Researcher: The target is a probable RNA 2'-phosphotransferase from Fusobacterium nucleatum subsp. nucleatum: MDNDVKLGRFISLILRHKPETINLKLDKNGWANTKELIEKISKSGREIDFEILERIVNENNKKRYSFNEDKTKIRAVQGHSIEVNLELKEVVPPAILYHGTAFKTLESIKKEGIKKMSRQHVHLSADIETAKNVATRHSGKYIILEIDTEAMLKENYKFYLSENKVWLTDFVPSKFIKF

The starting binder is a nanobody: QVQLVESGGGLVQPGGSLRLSCAASGFTFSNYAMNWVRQPPGKGLEWVSGISANGRIITYADSVEGRFTIIRDNDKKMVYLQMTSLKTEDTAVYYCAKDKYETSVGFFGGDDYDSEGQGTQVTVSS

How does it sit?

Modeller: All structures and changes in binding here are predictions, not measurements. Numbering is sequential along each chain, with no antibody scheme.

The binder's I57 lies against target Y98, I128, I144 and E146, while its D62 and E65 form salt bridges with target K132. In the binder's long CDR3 loop, V105 meets target I143, L145 and F179, F107 meets target F103, L106 and I143, and F108 rests on target Y142.

Researcher: What does S104T do in that loop?

Modeller: It is predicted to leave binding about the same. Threonine keeps serine's hydrogen bond to the backbone of target F179, adds one between their backbones and touches target K178. Elsewhere, binder D62 loses its salt bridge. The starting design remains the baseline.

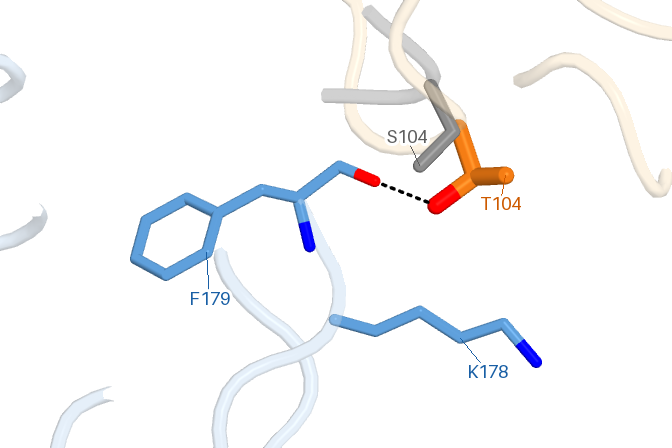
Binder S104T beside target K178 and F179, with the old side chain gray, the new one orange and target residues blue. Only one of the repeated predictions is pictured each time, with dashes for its possible hydrogen bonds; the text follows the consensus of the predictions, so the two can differ.

Researcher: And F107V with D111T?

Modeller: The pair is predicted to bind far better and becomes the baseline. Valine keeps contact with target F103 but gives up L106 and I143. Binder position 111 has no steady contact either way. Binder G106 gains a backbone hydrogen bond with target I144, and binder D99 a salt bridge with target K141. A smaller side chain may let the loop settle against the target's strand, though this round cannot separate the substitutions.

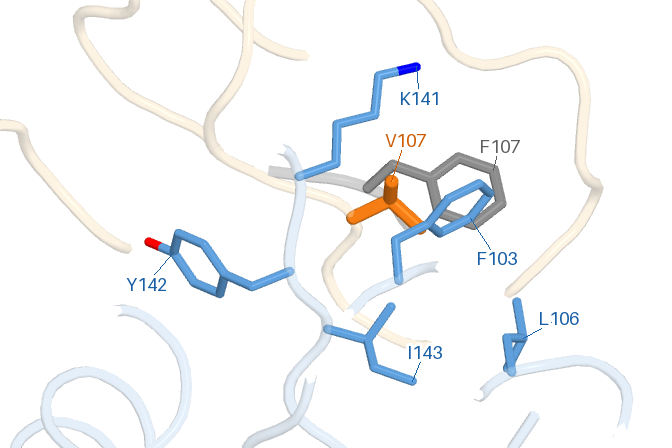
Binder F107V among target F103, L106, K141, Y142 and I143.

Researcher: What about S104T on this baseline?

Modeller: Predicted binding again hardly moves, so serine stays. Both residues hydrogen-bond to the backbone of target F179. Binder Y101 gains contacts with target L106 and E107, to no evident benefit.

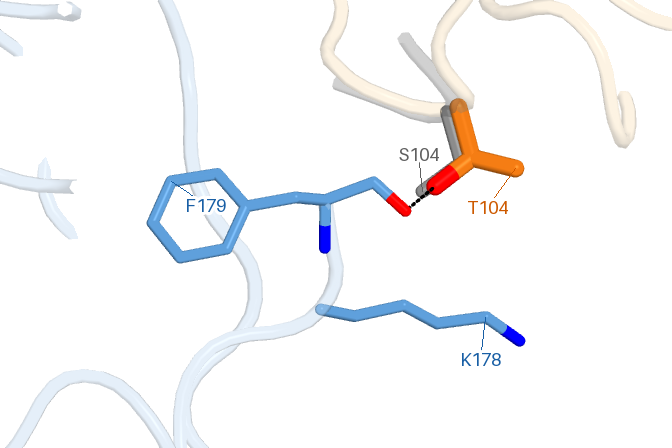
Binder S104T near target K178 and F179.

Researcher: How does F108E fare?

Modeller: It is predicted to weaken binding greatly and is dropped. Phenylalanine lies against target Y142 and I144 and pairs its backbone with Y142. With glutamate, the binder has no reliable placement. A charged group probably substitutes poorly for a ring on this largely nonpolar surface.

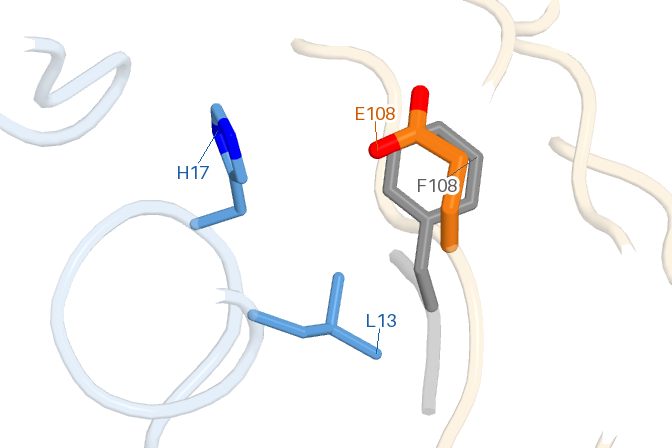
Binder F108E, with the old binder laid onto the new pose, and target L13 and H17.

Researcher: Suppose Y101W comes with T103K?

Modeller: Binding is predicted to stay similar, and neither is kept. Tryptophan only grazes target F103, where tyrosine sits snugly, and lysine, like threonine, scarcely reaches target F179. Binder I57 gains contact with target Y98 while binder D99 loses its salt bridge, so gains and losses may cancel.

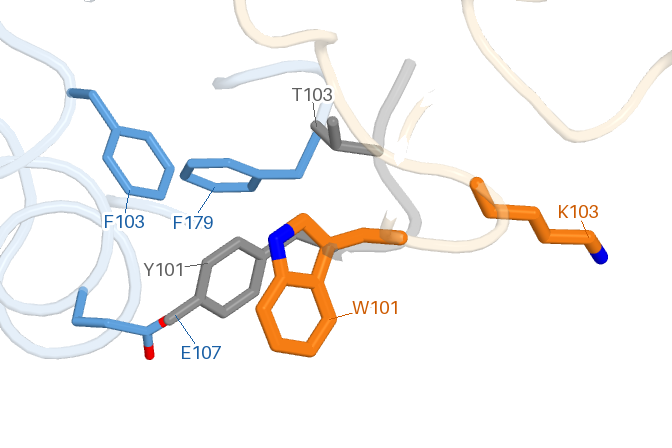
Binder Y101W and T103K with target F103, E107 and F179.

Researcher: And Y101R with S104V?

Modeller: No clear change in binding is predicted, so the baseline stands. The pose shifts, with arginine lying against target F103 and F179. Valine has no hydroxyl, and the hydrogen bond to target F179 gives way to a backbone pairing with target I144. This stretch of loop seems to allow more than one arrangement.

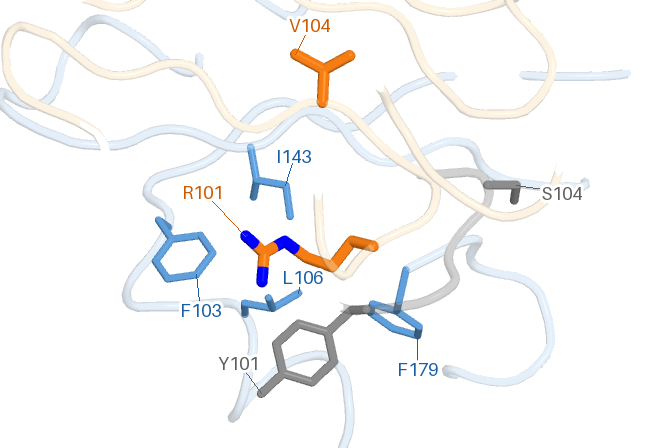
Binder Y101R and S104V, with the old binder laid onto the new pose, and target F103, L106, I143 and F179.

Researcher: What happens with G106I?

Modeller: The variant is predicted to bind worse, and glycine stays. Its backbone hydrogen bond with target I144 disappears, and isoleucine merely brushes target Y142, I143 and I144. Binder T59 also loses its hydrogen bond to target Y142. Glycine may permit a backbone shape that a branched residue resists.

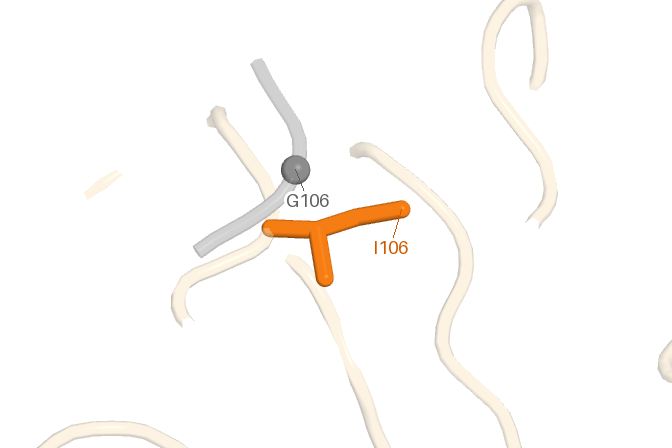
Binder G106I, with no target residue close enough to be drawn.

Researcher: And G106I together with Y113F?

Modeller: Together they are predicted to bind far worse, and both are discarded. The same hydrogen bonds go, and phenylalanine fails to keep tyrosine's contact with target K141. Comparison with G106I alone suggests that removing the hydroxyl adds a cost in this setting.

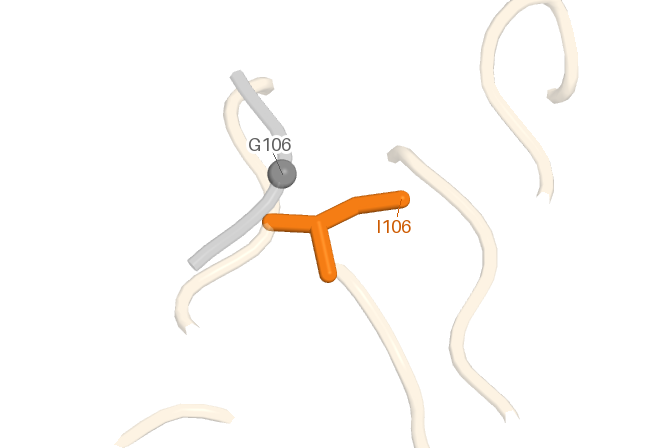
Binder G106I in the paired variant, with no target residue near enough to show.

Researcher: What does T103I do?

Modeller: It is predicted to strengthen binding slightly and joins the baseline. Where threonine hardly reaches target F179, isoleucine settles against L106 on a target helix, a plausible hydrophobic match. The binder loses its D99 salt bridge and G106 backbone hydrogen bond, which may limit the gain.

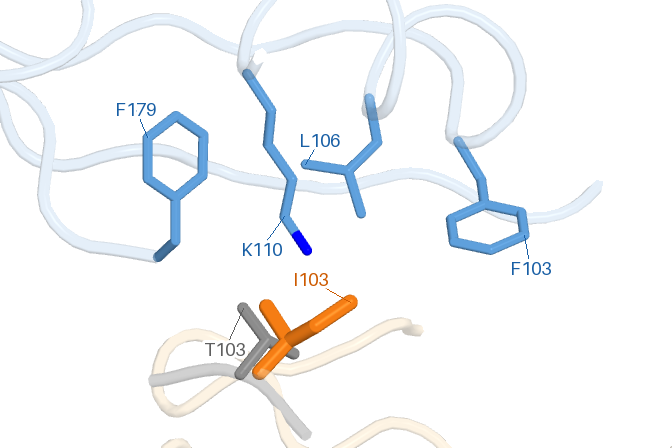
Binder T103I among target F103, L106, K110 and F179.

Researcher: How about V107I with Y113F?

Modeller: That combination is predicted to weaken binding and is set aside. Isoleucine touches target F103 and K141 just as valine does. Binder Y113 has no steady contact in this baseline, and phenylalanine only skims target K141. The contacts do not explain the loss, and neither substitution can be singled out.

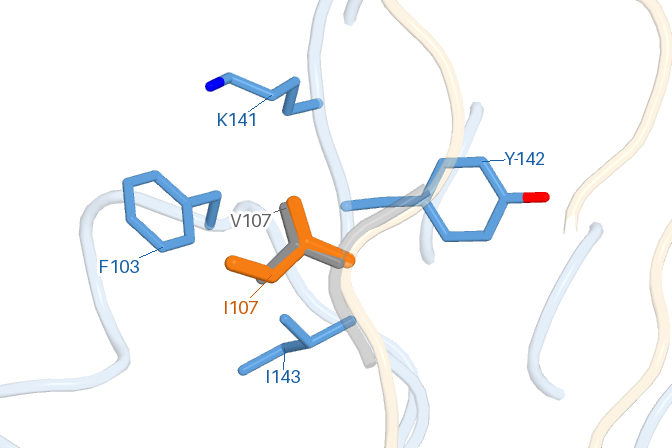
Binder V107I beside target F103, K141, Y142 and I143.

Researcher: And G110Y?

Modeller: This one is predicted to bind better and is carried forward. Glycine barely reaches target K141, whereas tyrosine rests against it. Lysine's long hydrocarbon stem can support an aromatic ring, which may outweigh the loss of binder S104's hydrogen bond to target F179.

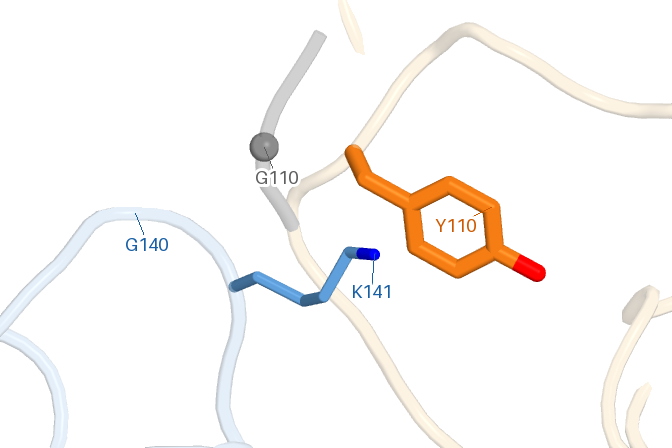
Binder G110Y next to target G140 and K141.

Researcher: What comes of I103S?

Modeller: Predicted binding is essentially unchanged, and isoleucine stays. Serine gives up most of the contact with target L106, but binder S104 regains its hydrogen bond to target F179. That possible compensation fits a modest role for the hydrophobic contact.

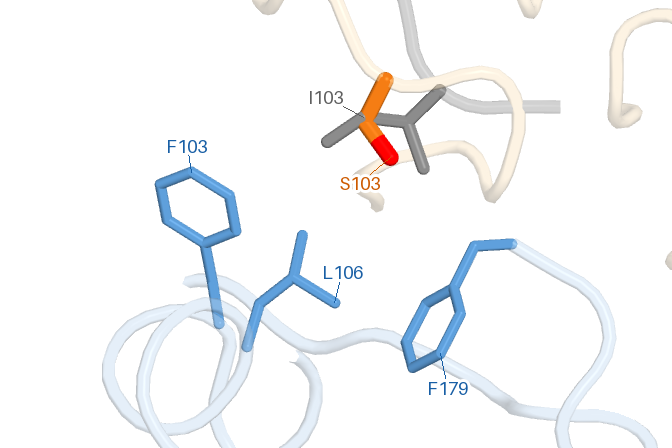
Binder I103S with target F103, L106 and F179.

Researcher: What if S104T and G106I are combined?

Modeller: Binding is predicted to weaken sharply, so neither is adopted. In the baseline, serine lightly touches target K178 and F179, and glycine target Y142 and I143. The variant cannot be placed with confidence. Earlier rounds make G106I the likelier cause, though it is not isolated here.

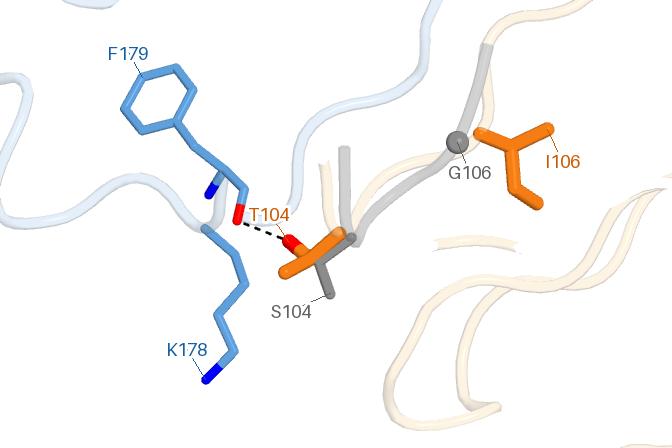
Binder S104T and G106I with target K178 and F179.

Researcher: And V107F, restoring the starting residue?

Modeller: The reversal is predicted to bind far worse, so valine remains. Both residues touch target F103 and I143, but the ring trades target K141 for L106. Binder I57 loses contact with target I128, and binder V105 with target K178, so the bulk may disturb the wider fit. This round isolates position 107 and supports F107V as a source of the earlier gain.

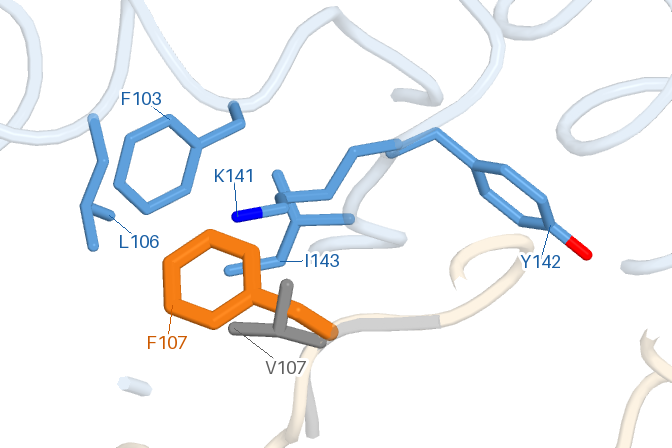
Binder V107F among target F103, L106, K141, Y142 and I143.

Researcher: What about K100N with F108L?

Modeller: They are predicted to weaken binding greatly, and the baseline holds. Asparagine removes a positive charge near target K141, while leucine removes the ring lying on target Y142. No dependable pose emerges, so the contacts cannot apportion the loss.

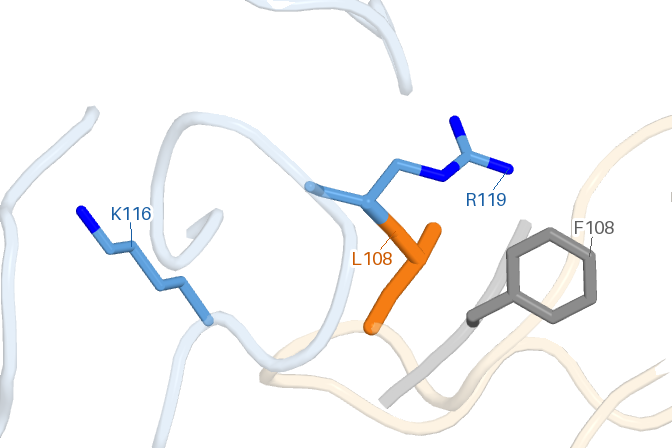
Binder F108L, with the old binder laid onto the new pose, and target K116 and R119.

Researcher: And F108I by itself?

Modeller: It is predicted to bind far worse and is not kept. The pose shifts, and isoleucine only grazes target Y142, losing phenylalanine's close contact and backbone hydrogen bond. Binder T59 also loses its hold on that tyrosine. Hydrophobicity alone seems insufficient, and the flat ring probably matters.

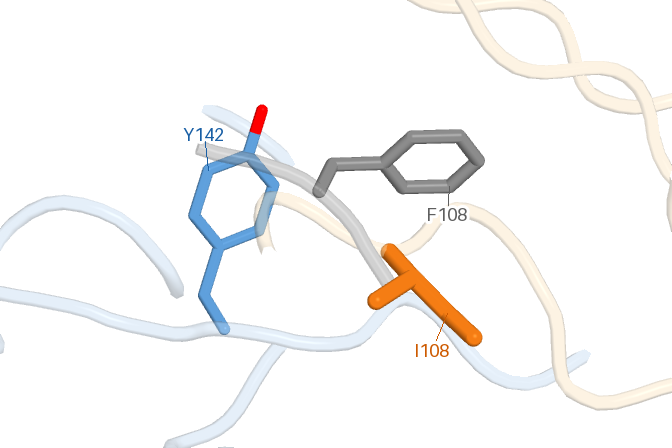
Binder F108I beside target Y142.

Researcher: Which design comes out best overall?

Modeller: The one carrying T103I, F107V, G110Y and D111T: QVQLVESGGGLVQPGGSLRLSCAASGFTFSNYAMNWVRQPPGKGLEWVSGISANGRIITYADSVEGRFTIIRDNDKKMVYLQMTSLKTEDTAVYYCAKDKYEISVGVFGYTDYDSEGQGTQVTVSS

It is predicted to bind far better than the start, and its interface is modelled with confidence.

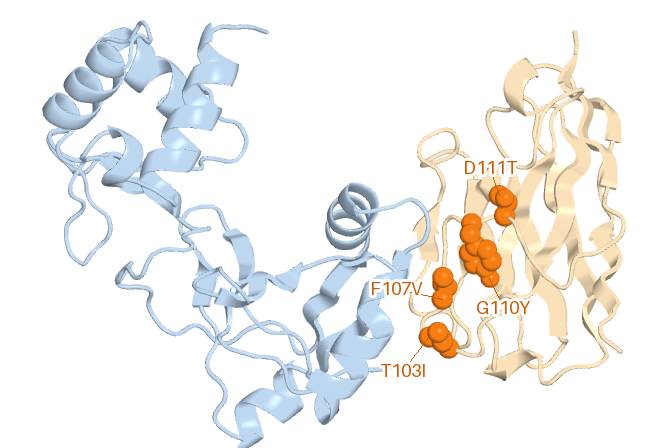
The whole final complex, target pale blue and binder pale orange, with side chains that differ from the start as orange spheres.

Researcher: So what does this target want from a binder?

Modeller: The predictions favor a loop fitted closely along target K141 to I144. On the binder, that means phenylalanine at 108 against target Y142, compact valine at 107 against target F103 and I143, glycine at 106, and tyrosine at 110 against target K141. Isoleucine at 103 adds a little, positions 101 and 104 appear tolerant, and D111T has no demonstrated role of its own.

Outside that loop, binder I57 supplies hydrophobic contact, T59 hydrogen-bonds to target Y142, and binder R56 and D62 form salt bridges with target E146 and K132 respectively, though no round varies them.

The predictions argue against replacing the ring at binder 108, adding bulk at 107 or putting isoleucine at 106. They also suggest caution with Y113F, which appears only in pairs predicted to bind worse.